# Editing an antibody Fv against a GNAT family N-acetyltransferase

The target, a GNAT family N-acetyltransferase: MNEHWQTSDWDLMDGETLLGRLTGYDVDQPRFLLRFAPTPAWEPIRPLFDAFAALRGPDPEGTAMMRVLRPIRDLGLTLVPAGGGTPLTEYILTIDGDEARLRY

The starting Fv, with heavy (HC) and light (LC) chains each numbered sequentially: VH: QVQLVQSGAEVKKPGASVKVSCKASGYTFTQYWINWMRQAPGQGLEWMGWILLHKGLTTYADKFQGRVTFTLDTSISTAYMELSRLRSDDTAVYYCARLPYNLFDVEKHKWGQGTLVTVSS VL: DVVMTQSPLSLPVTLGQPASISCRSSQSLLDEDGENDLHWYLQKPGQSPQLLIYLAYNRAWGVPDRFSGSGSGTDFTLKISRVEAEDVGVYYCMQADSSPKTFGQGTKLEIK

All structures and effects described here are computed predictions, with no binding measurements behind them.

## HC N35->V + HC L53->E + HC N102->S + HC L103->S

HC N35 hydrogen-bonds to Q29 (residues without a chain label are the target's). HC N102 rests on I92, HC L103 covers M65, M66 and I92, and HC L53 has no steady partner. The predicted effect is strongly negative. No reliable pose emerges, so lost nonpolar packing is only one possible cause. The starting design remains the parent sequence.

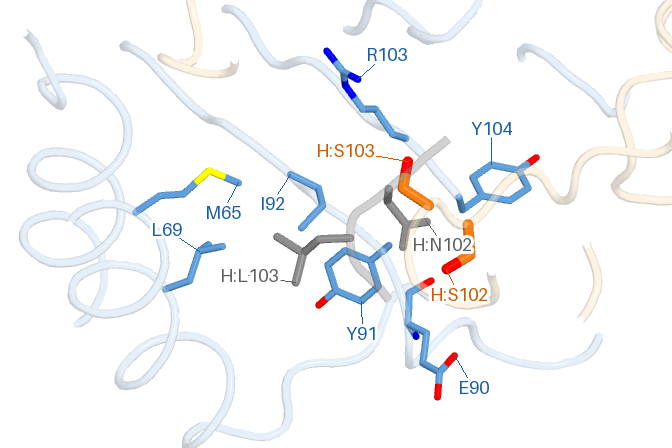
HC L103->S + HC N102->S, overlaid on the earlier pose near M65 and I92, with old side chains gray, new ones orange and target residues blue. Only one of the repeated predictions is pictured each time, with dashes for its possible hydrogen bonds; only those that persist from model to model count as bonds in the text.

## HC R98->K + HC L99->I + HC F104->Y + LC D33->N

HC R98 grazes Y104 and HC L99 grazes Q29. HC F104 lies against R73, Y91 and I92, while LC D33 touches T94 and pairs with R103. This candidate is far inferior by the score and is dropped. Although each edit is conservative, the complex cannot be placed with confidence, and no single cause can be identified.

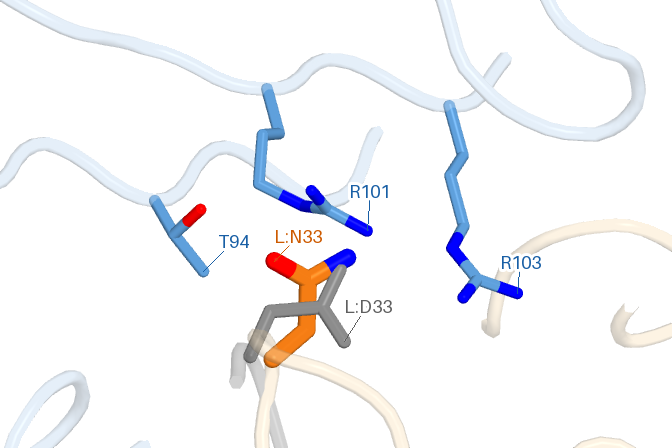
LC D33->N, superimposed on the earlier pose beside T94, R101 and R103.

## LC E35->I

LC E35 lies against M65 and R103. The predicted effect is positive, and the edit enters the parent sequence. Isoleucine keeps both neighbours and adds I92, although LC D33 loses its salt bridge to R103. A branched hydrocarbon probably suits the nonpolar M65 and I92 better than a carboxylate does.

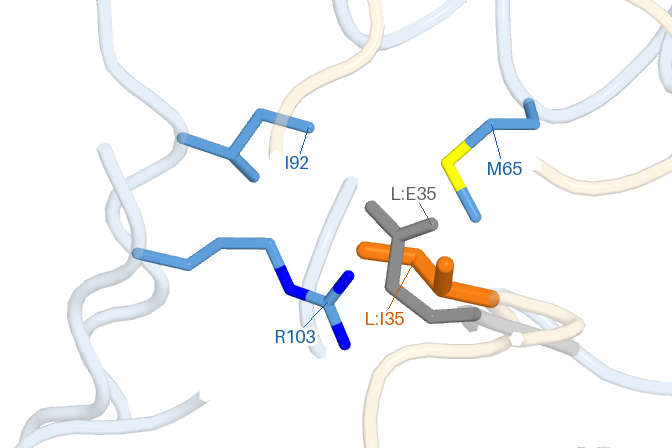
LC E35->I with M65, I92 and R103.

## HC F104->Q

HC F104 now contacts M66, L69, R73 and I92. By the score, glutamine is inferior, so phenylalanine stays. The amide touches only E90, suggesting that a polar side chain cannot hold this largely hydrophobic patch.

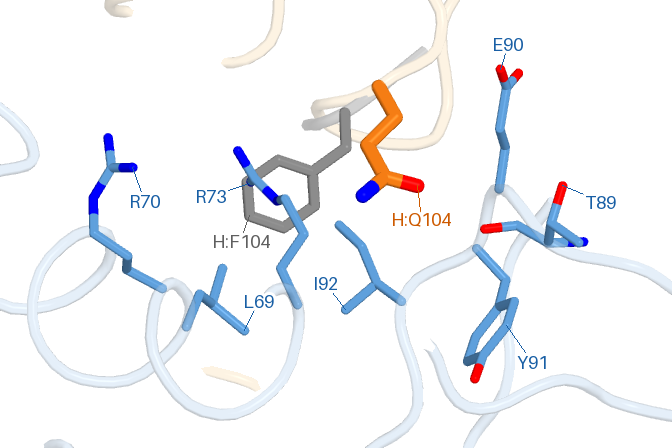
HC F104->Q near L69, R73, E90 and I92.

## HC L103->M

HC L103 sits against M65 and I92. The predicted effect is neutral, and leucine is retained. Methionine keeps I92 and exchanges M65 for L69, apparently an even trade of nonpolar contacts.

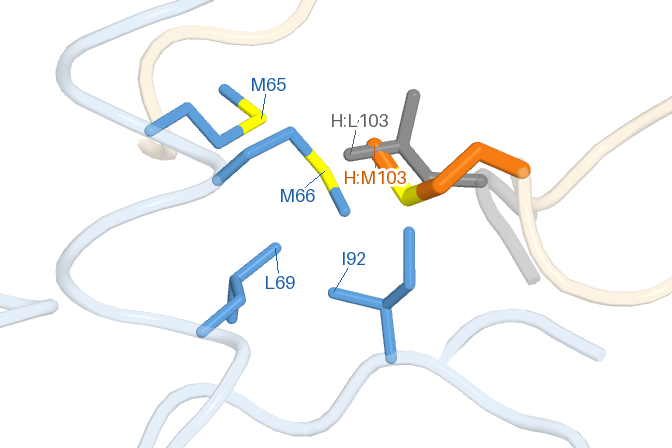
HC L103->M among M65, M66, L69 and I92.

## HC L53->F + LC G34->N

HC L53 has no lasting contact, and LC G34 only brushes M65. The pair proves superior by the score and is carried forward. LC N34 reaches L55 and R56 and hydrogen-bonds to the G57 backbone, while HC F53 finds no steady partner. The asparagine is the likelier contributor, though it is not tested alone.

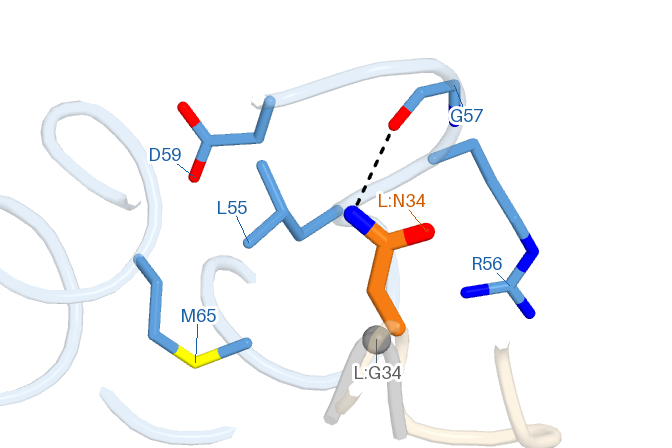
LC G34->N beside L55, R56 and G57.

## HC F53->E

HC F53 makes no persistent contact with the target. Replacing it leaves the score about level, and the parent sequence stands. Glutamate is equally unengaged, which may explain why so different a side chain is tolerated.

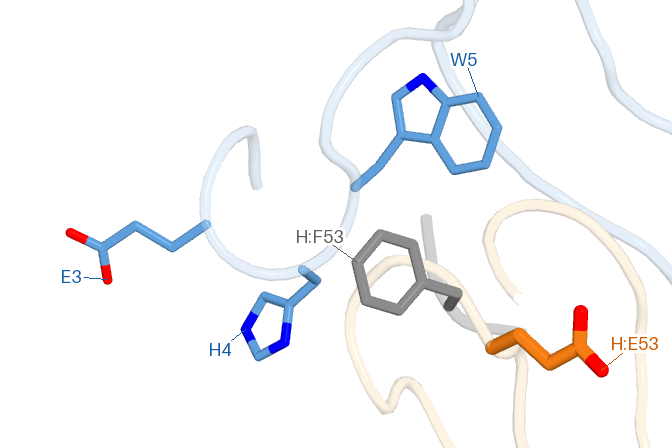
HC F53->E near E3, H4 and W5.

## HC F104->W

In the current parent sequence, HC F104 touches M66 and R73. The edit has a positive predicted effect and is kept. Tryptophan spans M66, L69, R73, E90 and Y91 and hydrogen-bonds to the Y91 backbone. The indole plausibly helps by combining a broader surface with a donor that phenylalanine lacks.

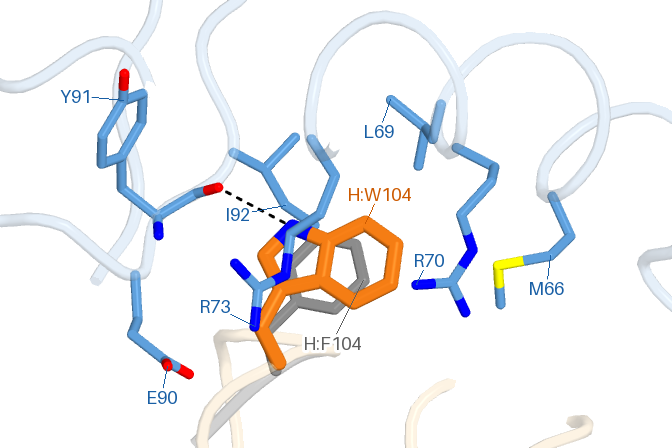
HC F104->W with M66, L69, R73 and Y91.

## HC W33->F + HC H54->G + HC Y101->S + HC D105->N

HC W33 covers Q29, P30 and F32, and HC H54 also meets F32. HC Y101 contacts Q29 and P30, with hydrogen bonds to Q29 and R103. HC D105 lies near the like-charged E90. Together the edits are superior by the score, and all are adopted.

HC F33 adds V27 to the old ring's contacts. HC S101 keeps its backbone bond to R103 and gains a bond to the Y104 backbone, while HC G54 and HC N105 have no steady partners. Relief of repulsion at E90 may contribute, but the credit cannot be divided.

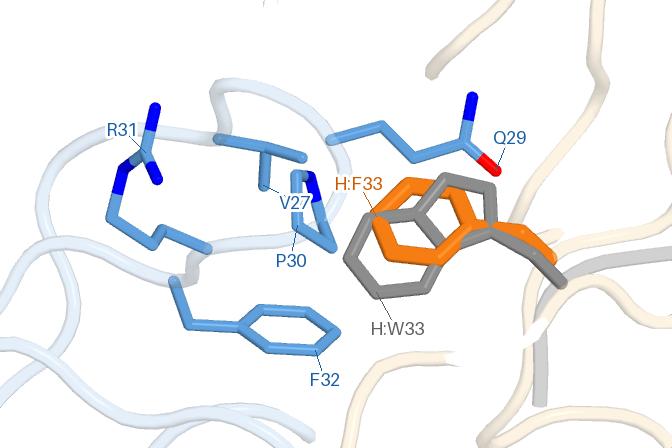
HC W33->F against V27, Q29, P30 and F32.

## LC E32->R + LC Y57->F

LC E32 forms a salt bridge with R101, and LC Y57 rests on E61 and G62. Little changes by the score, so neither edit is kept. LC R32 still touches R101 despite their like charges. LC F57 preserves the ring's contacts, suggesting that the hydroxyl adds little.

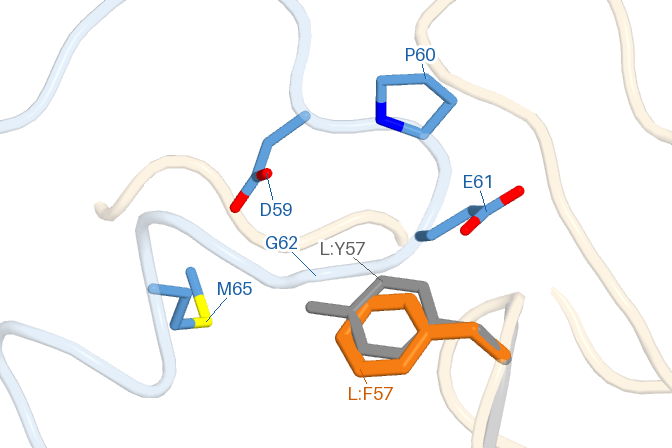
LC Y57->F alongside E61 and G62.

## HC W104->I + LC D37->Q

HC W104 contacts M66, L69, R70, R73 and Y91. LC D37 touches P30 and forms salt bridges with R31 and R103. A large negative effect is predicted, and the candidate is discarded. HC I104 reaches only E90, and LC Q37 keeps only P30. Lost aromatic packing and lost charge pairing could both be responsible.

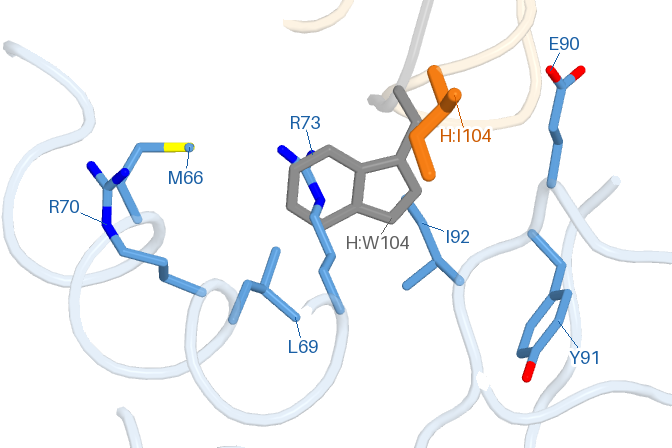
HC W104->I near M66, L69, R73 and E90.

## HC W50->M + HC N102->L + HC L103->W + LC D33->L

HC W50 covers V27 and Q29, HC N102 meets Y91, and HC L103 meets I92. LC D33 touches F52, hydrogen-bonds to T94 and pairs with R101. By the score, the result is far inferior to the parent sequence, which stays.

HC L102 and HC W103 gain contacts, but HC M50 loses V27, LC L33 gives up the polar bonds, and HC W104 loses R73 and its bond to Y91. Added bulk may displace that tryptophan, although these contacts do not establish it.

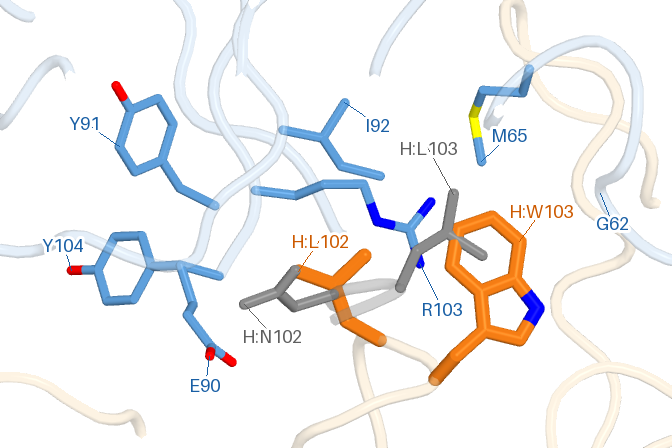
HC N102->L + HC L103->W with M65, Y91, I92 and Y104.

## LC E32->R

This candidate reverses only the charge of LC E32, a salt-bridge partner of R101. The predicted effect is negligible, and glutamate remains. Arginine lies against R101, positive beside positive. The contacts do not explain why this is tolerated.

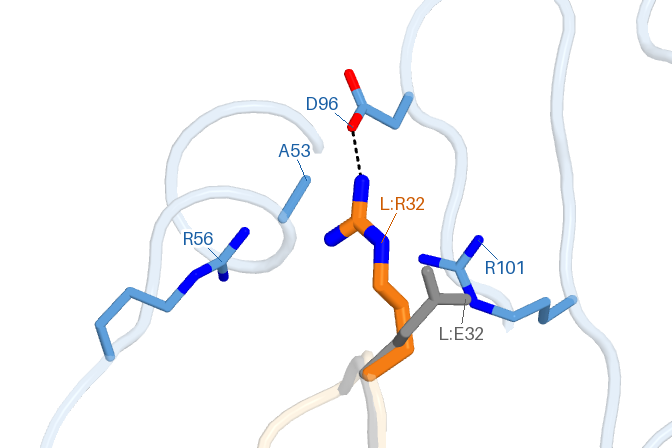
LC E32->R near R56, D96 and R101.

## HC F33->L + HC N102->V + HC E107->D + LC Y57->F

HC F33 spans V27, Q29, P30 and F32. HC N102 touches Y91, HC E107 has no regular partner, and LC Y57 meets E61 and G62. The combination has a negative predicted effect and is set aside. HC V102 and LC F57 extend their contacts, but HC L33 retains only Q29, and hydrogen bonds to Q29, Y91 and Y104 disappear elsewhere. These losses probably outweigh the gains.

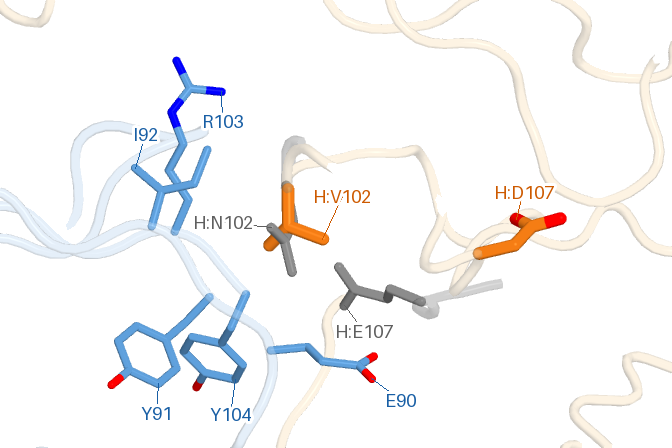
HC N102->V + HC E107->D near E90, Y91, I92 and Y104.

## LC Y57->F

LC Y57, lying over E61 and G62, is now edited alone. The candidate scores about the same as the parent sequence and is not adopted. Phenylalanine holds both contacts, consistent with a dispensable hydroxyl.

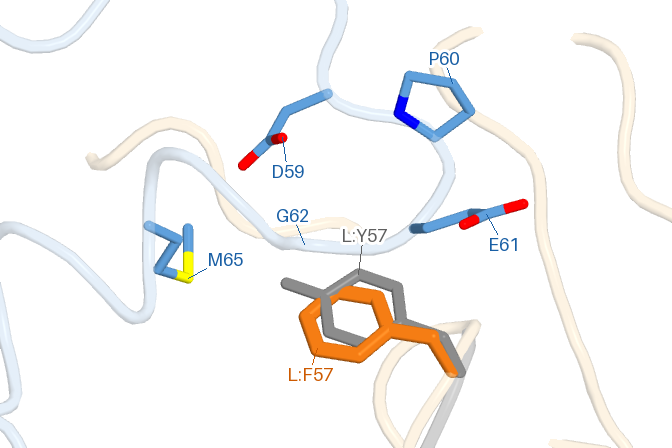
LC Y57->F beside the target loop from D59 to G62.

## HC N35->H + HC W104->E + LC D33->Y + LC N34->M

HC N35 bonds to Q29, and HC W104 occupies the patch around M66, L69 and Y91. LC D33 bonds to T94 and R101, and LC N34 to the G57 backbone. The score marks this candidate as inferior, and nothing is carried forward.

HC H35 preserves the Q29 bond. HC E104 pairs with R73 but approaches the acidic E90 and abandons the hydrophobic patch. LC Y33 and LC M34 still pack against the target without their predecessors' polar bonds. One new salt bridge seems insufficient compensation.

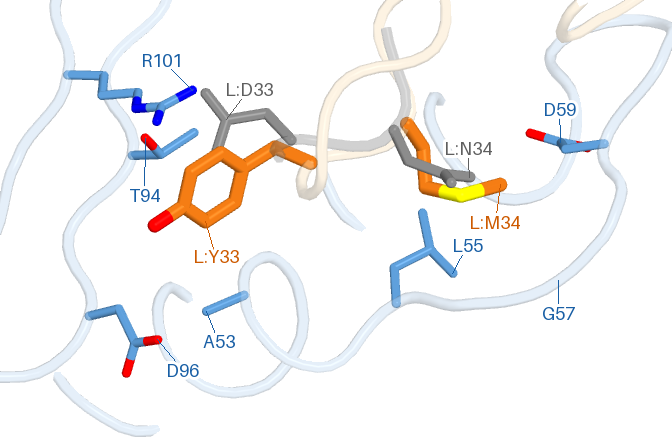
LC N34->M + LC D33->Y with L55, G57, T94 and R101.

## HC Q31->P + HC L57->K + LC Y57->F + LC N58->A

The backbone of HC Q31 bonds to Y104, and HC L57 touches V27. LC Y57 rests on E61 and G62, while LC N58 has no stable contact. Here the predicted effect is positive, and all the edits are kept.

HC P31 retains the backbone bond, and HC K57 adds a salt bridge to D26 while holding V27. LC F57 extends to M65 and M66, and LC A58 stays unengaged. Since LC Y57->F is neutral alone, the gain presumably involves its companions, perhaps the new charge pair.

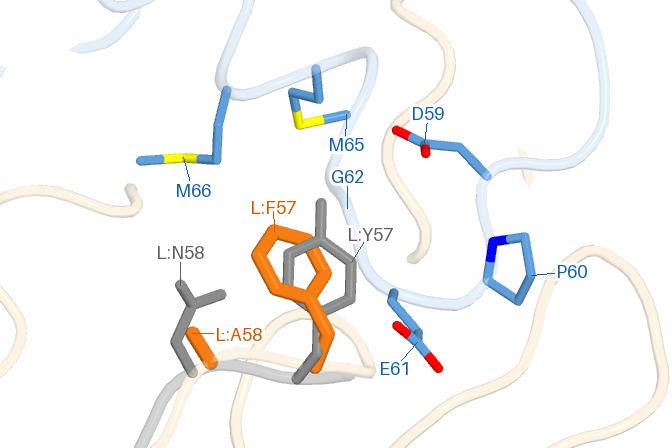
LC Y57->F + LC N58->A near E61, G62, M65 and M66.

## The resulting design and the target's preferences

That last candidate is the best overall, far superior to the start by the score, and its interface is predicted with confidence.

Its sequence: VH: QVQLVQSGAEVKKPGASVKVSCKASGYTFTPYFINWMRQAPGQGLEWMGWILFGKGKTTYADKFQGRVTFTLDTSISTAYMELSRLRSDDTAVYYCARLPSNLWNVEKHKWGQGTLVTVSS VL: DVVMTQSPLSLPVTLGQPASISCRSSQSLLDEDNINDLHWYLQKPGQSPQLLIYLAFARAWGVPDRFSGSGSGTDFTLKISRVEAEDVGVYYCMQADSSPKTFGQGTKLEIK

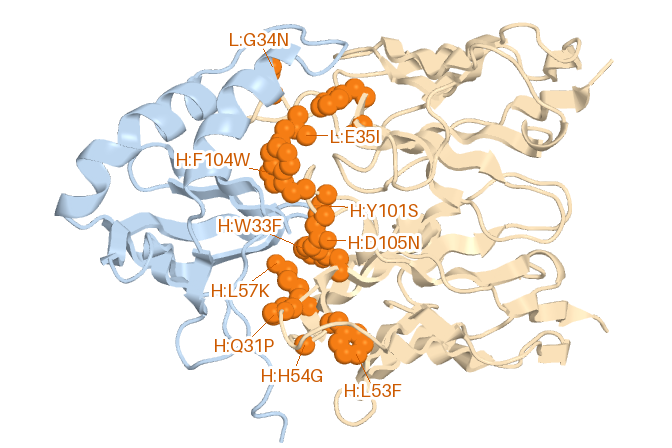
The whole final complex, with the target pale blue, the binder pale orange and side chains that differ from the start as orange spheres.

The predictions favor nonpolar side chains over the target surface formed by M65, M66, L69 and I92. The clearest cases, each tested alone, are LC I35 and HC W104, whose broad ring also bonds to the Y91 backbone. HC position 103 accepts leucine or methionine. On the V27 to F32 stretch, the favored designs place aromatic rings at HC positions 33 and 50, though that evidence comes from combined edits.

Around this core, the best modelled interface matches polar groups. LC D31, LC D37 and LC D97 pair with R31 or R103, LC D33 with R101, and HC K57 with D26. LC N34 bonds to the G57 backbone, and neutral HC N105 suits E90. Not every salt bridge appears to matter, since LC E32 tolerates charge reversal.

The predictions disfavor glutamine at HC position 104, as well as combinations that remove its ring, neutralize LC D33 or LC D37, or replace HC N102 and HC L103 together with serines or bulkier residues. Extra packing does not appear to pay when it costs established hydrogen bonds and the tryptophan's fit.